Side-chain swaps in a minibinder against FAM136A

The binder covers a long, helical surface of FAM136A from Bryopsida, rich in methionine and leucine and bordered by polar and charged side chains. The binder has 63 residues and rests mainly on its first helix and the following loop. Nothing here was measured: all structures and effects on binding are computational predictions.

Target sequence: MSESLNRLSQEVNHAVTENLAEVQDYVNITLQKEYYKCGYECFSKDKNQIQRCVERCSLPVERAGAILQNELNRFQERLQRSMMVCRDRVEISGGSVEDDASKMREMEVCMKTSVREQMKNLPKLAEHIKKQIASTDGSRS

Starting binder sequence: GKKLTLEEFFETYLEIILLFVAIAFIRTMKKIFMPKNGRERYERLDRQERAAERRVRELMRML

Predicted structure:
């Protein structure tokens, strides 16, 4: 197994964890507080409506999960497109006399560079995710 | 042994990298759902994380 890939895995995990920590805190503190407040207030309703009211209190956290999933999908699509450029670049050079091992090394370097460049976009992505979640939280109903 | 073609190498490497990103996001989402709404969503994410990790190990053996 490639030690280089293990290092890249650690870099990706660290970058995502560091940049999404504020999103995690917002959901786990702010939205969680609103969830319990919502649930508390449901017990002022008709007893036939309490269960349905309480069930609706989880919608902001559920929407936050959906936003995160959507943004993961979009980020993966952008990353895939940037790595396809690497494939095209290596294939254009395929008329040379270079062997396949050299082409594989060139492709690997290009693809790792693409990943690292896309990781630089994570701070903006995290800010965007937090703003999307905040605009749909339950305090705004 | 049979070596990978350039196209197979690209596709394998691409899938590994996309899985690295998925695993990192799933770990964050697990923390979001751990204390809330029961364990079903957390357990689904945990299964997805483990499946992705297994797939990465399989793909790395092909390189």
């Amino acid at each position: 197994m490639s030690e280089s890939l293990n290092r890249l895995s650690q870099e990706v995990n660290h970058a995502v964890t560091e940049n999404l920590a504020e999103v995690q805190d917002y959901v786990n503190i702010t939205l969680q507080k609103e969830y319990y407040k919502c649930g508390y207030e449901c017990f002022s309703k008709d007893k036939n409506q309490i269960q349905r009211c309480v069930e609706r209190c989880s919608l902001p956290v559920e929407r936050a999960g959906a936003i995160l999933q959507n943004e993961l999908n979009r980020f993966q699509e952008r990353l895939q497109r940037s790595m396809m450029v690497c494939r095209d670049r290596v294939e254009i050079s395929g008329g040379s006399v270079e062997d396949d091992a050299s082409k594989m090394r060139e492709m690997e370097v290009c693809m790792k560079t693409s990943v690292r460049e896309q990781m630089k976009n994570l701070p903006k992505l995290a800010e965007h995710i937090k703003k999307q979640i905040a605009s749909t939280d339950g305090s705004r109903s | 042994g049979k070596k990978l073609t350039l196209e197979e190498f690209f596709e394998t490497y691409l899938e590994i990298i996309l899985l690295f990103v998925a695993i990192a996001f799933i770990r964050t989402m697990k923390k979001i759902f751990m204390p809330k709404n029961g364990r079903e969503r957390y357990e689904r994410l945990d299964r997805q994380e483990r499946a992705a990790e297994r797939r990465v190990r399989e793909l790395m053996r092909m390189l």

Each candidate is made from the best design so far and compared with it. Swaps always refer to binder residues.

1. L4→M + L14→M + V21→L. L4 grazes target M104, L14 lies against target Q80 and M83, and V21 meets target F75. With these swaps introduced, predicted affinity holds steady. M14 trades target Q80 for M111, and L21 adds target V12 and Q76. Exchanging one nonpolar side chain for another appears to redistribute the packing without improving it.

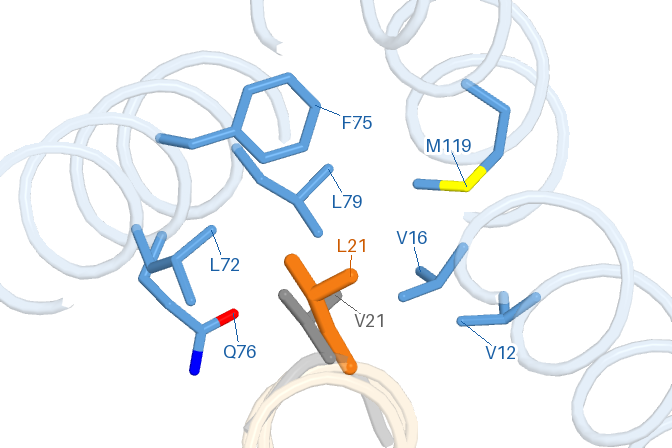
V21→L beside target V12, F75 and Q76, with the old side chain gray, the new one orange and target residues blue. The close-ups each come from a single predicted structure, whose polar contacts are dashed; the description keeps to bonds found in a majority of the models.

2. V21→T alters the helix residue facing target F75. The modelled affinity it confers is about that of the best design so far. T21 keeps F75 and hydrogen-bonds to target Q76. Threonine is shaped like valine, and the bond may offset the cost of burying a hydroxyl.

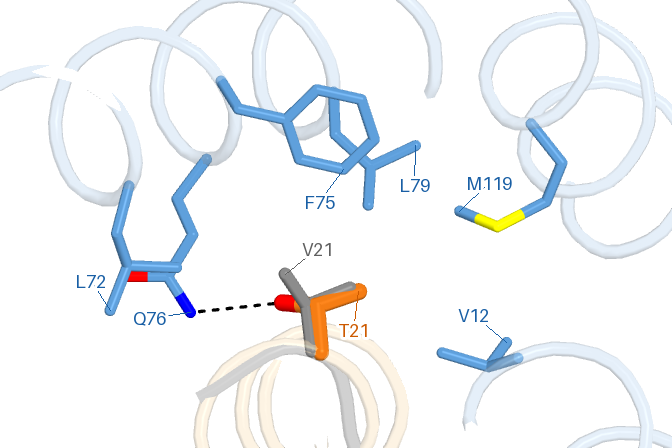
V21→T near target F75 and Q76.

3. Consider E7→Y + F10→Q + L18→Y. E7 forms a salt bridge with target R87, F10 sits among target M83, M84, R87, M107 and M111, and L18 contacts target Q76 and L79. Predicted affinity is neither raised nor lowered appreciably. Y7 leans on R87, Y18 loses L79, and Q10 hydrogen-bonds to R87 and the M83 backbone. These bonds may compensate for the lost salt bridge and aromatic packing.

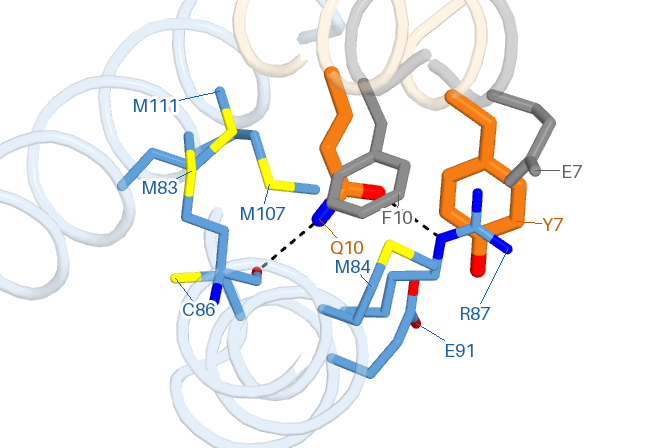
F10→Q and E7→Y near target M83, R87 and E91.

4. T28→F replaces a small helix residue touching target L20. Its computed effect is to leave binding essentially as it was. The ring also reaches target V23, Q24 and L68, but binder R27 loses its hydrogen bond to target N13, so gains and losses may cancel.

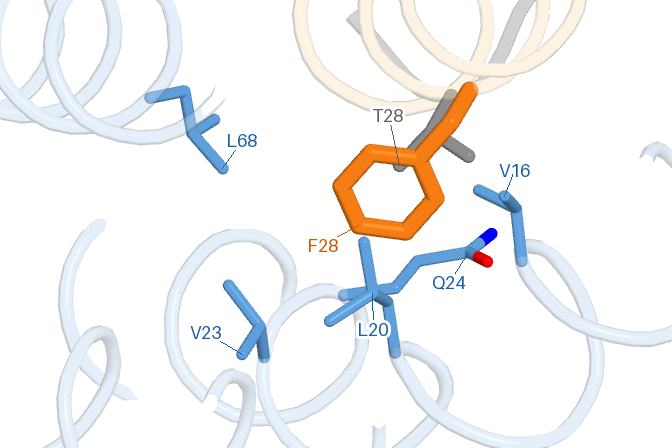
T28→F beside target L20, V23, Q24 and L68.

5. T5→K + I17→L + A24→G. T5 brushes target M104, I17 contacts target L8, L79, M83 and V115, and A24 rests on target V16. With these swaps, modelled affinity stays level. L17 keeps M83 and V115 and picks up target M111, while K5 and G24 make only glancing contact. Leucine seems an adequate substitute in this hydrophobic patch.

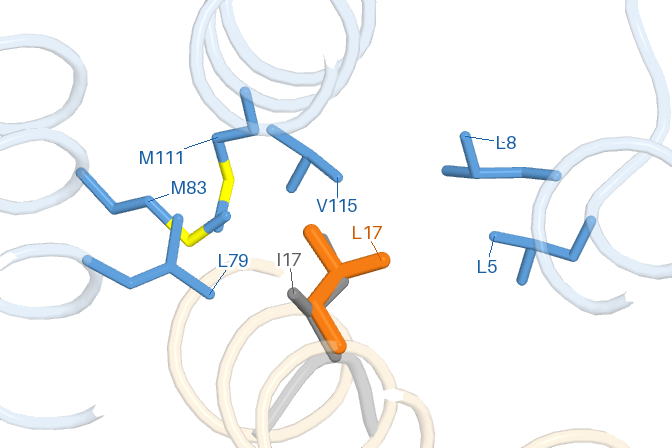
I17→L among target L8, L79, M83, M111 and V115.

6. L6→P + F20→H + R27→I. L6 touches target K103 and M104, F20 covers target L5 and S9, and R27 hydrogen-bonds to target N13. The predicted affinity roughly equals that of the best design so far. P6 adds target D100, H20 hydrogen-bonds to S9, and I27 has no stable partner. Proline is probably tolerated because the first turn of a helix needs no backbone NH donor.

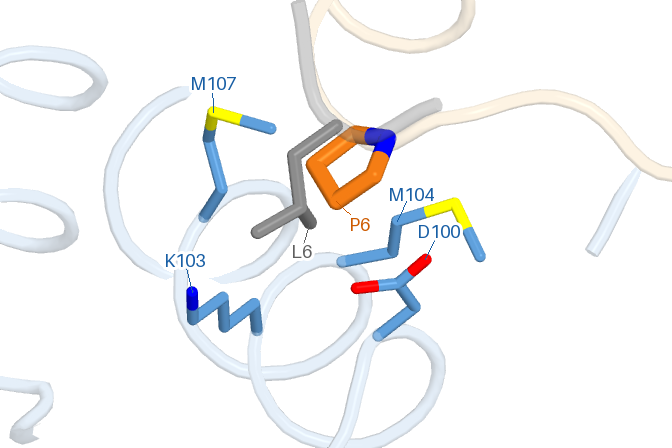
L6→P near target D100, K103 and M104.

7. Consider F10→L + A24→I + F25→Y. F10 occupies the methionine cluster beside target R87, A24 meets target V16, and F25 lies against target V16, L20 and L72. Predicted affinity is sharply lowered. L10 loses target M107, I24 still touches V16, and Y25 shifts toward target L68 and Q69, hydrogen-bonding to Q69 and leaving V16 and L20. Since glutamine was accommodated at position 10, crowding at 24 or displacement of the ring at 25 is the likelier cause, though neither is isolated.

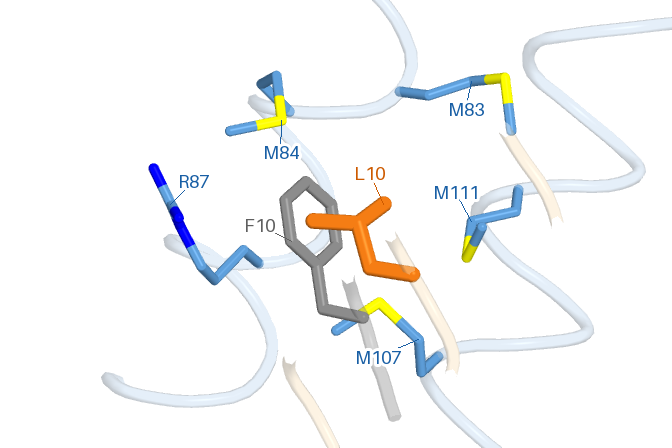
F10→L among target M83, M84, R87, M107 and M111.

8. A24→G, now alone, removes the methyl group facing target V16. The model leaves binding much as it was. G24 only skims target N13, V16 and T17, suggesting that the methyl contributes little.

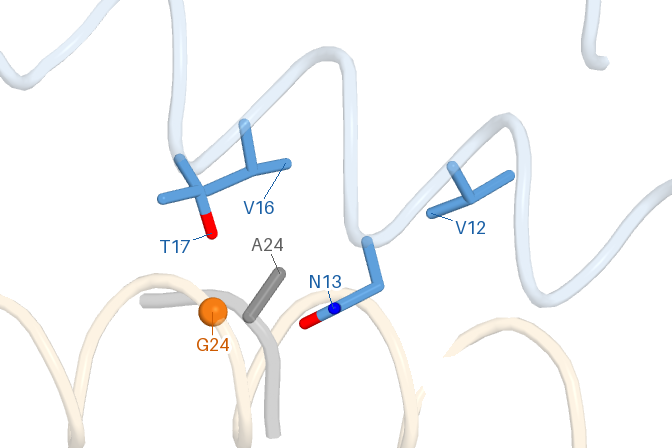
A24→G opposite target N13, V16 and T17.

9. F20→L replaces the ring over target L5 and S9. With it introduced, computed affinity holds steady. The leucine retains only S9, so the ring's contact with L5 appears dispensable.

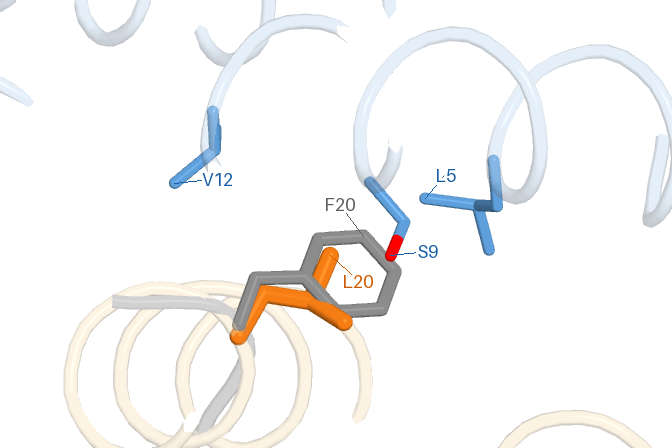
F20→L near target L5, S9 and V12.

10. F9→M + L14→M + I17→V. F9 touches target M104 and E108, L14 target Q80 and M83, and I17 target L8, L79, M83 and V115. The predicted affinity exceeds that of the best design so far, and all three swaps are carried forward. M9 contacts target M1, M107 and E108, M14 keeps the same partners, and V17 releases L8. Binder F20 gains target L8 and V12. Flexible methionines and a smaller valine may let the helix settle more closely, but no swap can be credited individually.

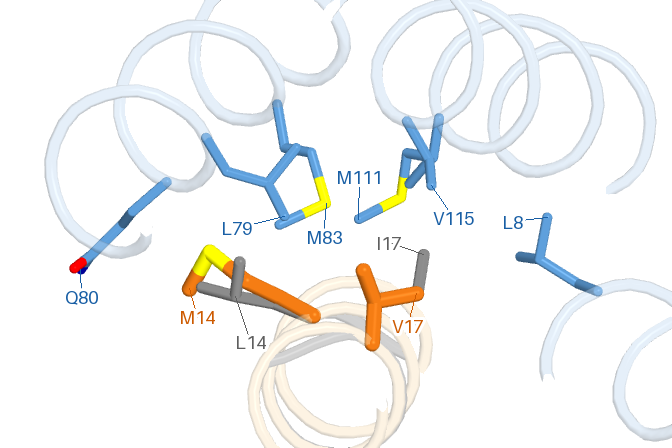
I17→V and L14→M near target L79, Q80, M83 and V115.

11. Consider L6→W + R27→T + L63→T. L6 now contacts target K103, M104 and M107, R27 bonds to target N13, and the terminal L63 touches target M1. Modelled affinity is lowered. W6 leaves M107 for target R87, V90 and E91, neither threonine holds a contact, and binder M9 loses target M107 and E108. Removing R27 was tolerated in candidate 6, so the bulky indole or the lost terminal packing is more suspect.

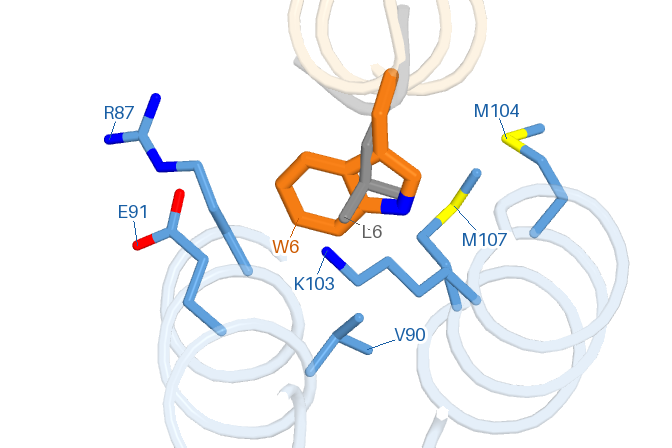
L6→W among target R87, V90, E91, K103 and M104.

12. M9→F + F20→I + M60→A. M9 touches target M1, M107 and E108, F20 spans target L5, L8, S9 and V12, and M60, in the second helix, meets target S2 and L5. Their predicted effect is to reduce binding. F9 trades M1 for target M104, I20 keeps only S9 and V12, and A60 touches only M1. Uncovering target L5 from two sides may be responsible, as may undoing the methionine at 9.

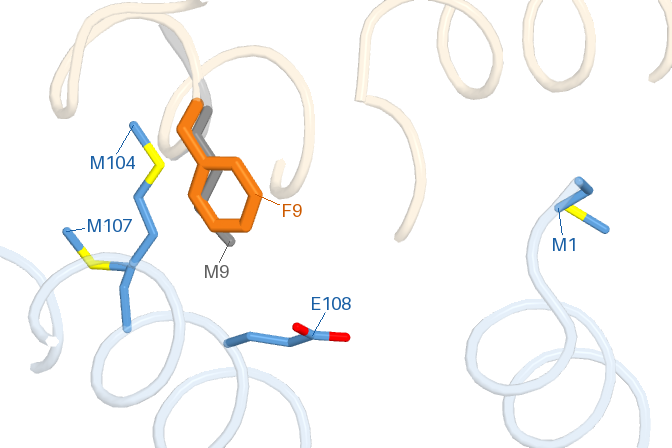
M9→F near target M1, M104, M107 and E108.

13. F33→R changes a loop residue resting on target V61 and G65. With it introduced, predicted affinity rises, and the swap is carried forward. The R33 backbone hydrogen-bonds to target N28 and Q32, while binder M34 gains target V61 and binder P35 gains target Y35 and S58. No salt bridge appears, so the benefit probably comes from a repositioned loop.

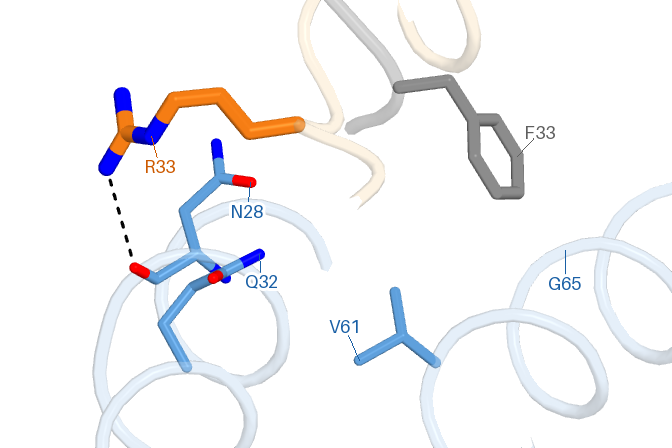
F33→R with target N28, Q32, V61 and G65.

14. L6→F alters the residue against target K103, M104 and M107. The computed affinity approximately matches that of the best design so far. F6 keeps those partners and adds target V90, but binder M9 loses target M107 and E108, a plausibly even trade. Because M9 lost the same contacts in candidate 11, that loss alone is unlikely to explain the decline there.

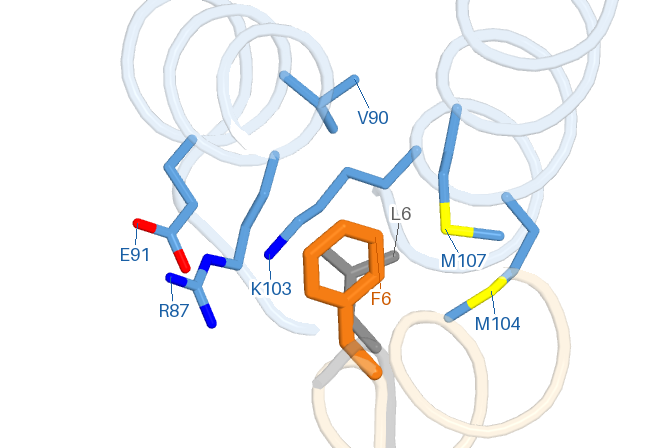
L6→F near target V90, K103, M104 and M107.

15. Consider F10→N + F20→T + L63→F. F10 fills the methionine cluster, F20 covers target L5, L8, S9 and V12, and L63 touches target M1. Predicted affinity is not noticeably raised or lowered. N10 retains only target M107, T20 keeps S9 and V12, and F63 adds target M104. The contacts do not readily explain why losing both rings costs so little.

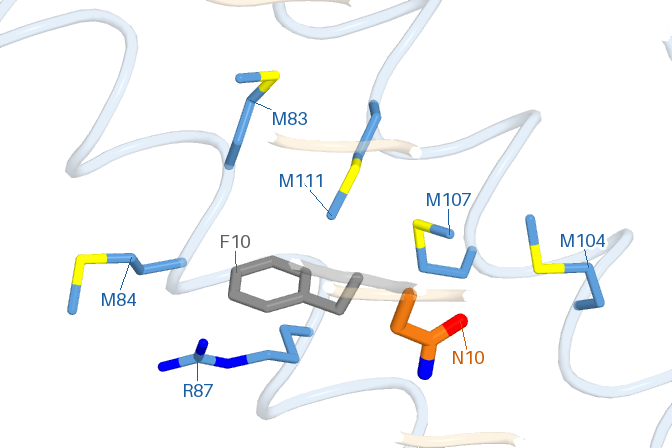
F10→N near target M83, R87, M107 and M111.

16. F10→V + V21→F + P35→R. F10 sits in the methionine cluster, V21 faces target F75, and loop residue P35 contacts target Y35, S58 and V61. In the model, these swaps leave binding about as it was. V10 keeps only target R87 and M107, F21 adds target V12, V16, L79, V115 and M119, and R35 hydrogen-bonds to target Y36. Packing gained at 21 may balance that lost at 10.

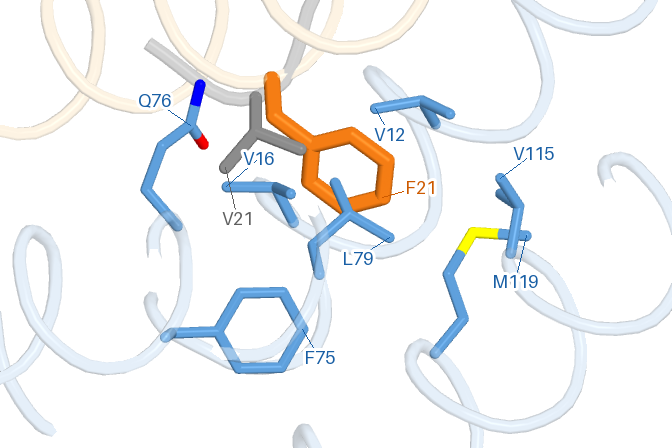
V21→F among target V12, V16, F75, L79, V115 and M119.

The best design overall is candidate 13, carrying F9→M + L14→M + I17→V + F33→R. It has a confidently modelled interface and is predicted to bind far better than the starting design.

Final binder sequence: GKKLTLEEMFETYMEIVLLFVAIAFIRTMKKIRMPKNGRERYERLDRQERAAERRVRELMRML

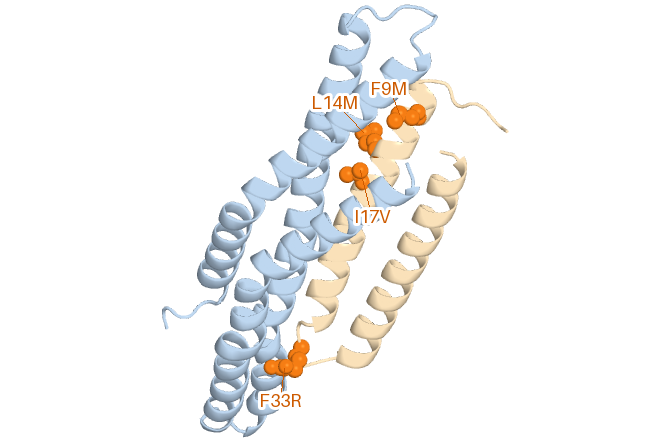
The final complex, with the target pale blue, the binder pale orange and side chains differing from the start shown as orange spheres.

The predictions favor a binder helix with a largely nonpolar face. Binder M9, M14 and V17, beneficial as a set, suit the patch around target L79, M83, M107 and V115. Binder F25 spans target V16, L20 and L72, with a small residue beside it at 24, and binder M60 and L63 cover the target's N-terminus. In the loop, arginine is preferred to phenylalanine at 33, apparently letting the backbone reach target N28 and Q32. Binder positions 10, 20 and 21 contact the target but accept varied side chains, including polar ones, and added bulk at 6, 21 or 28 brings no predicted gain.

The predictions disfavor isoleucine at 24 with tyrosine at 25 most strongly, followed by tryptophan at 6 with threonine at 63, and alanine at 60 with phenylalanine restored at 9. Each pair came with a third swap, so these cautions apply to combinations and not to any single residue.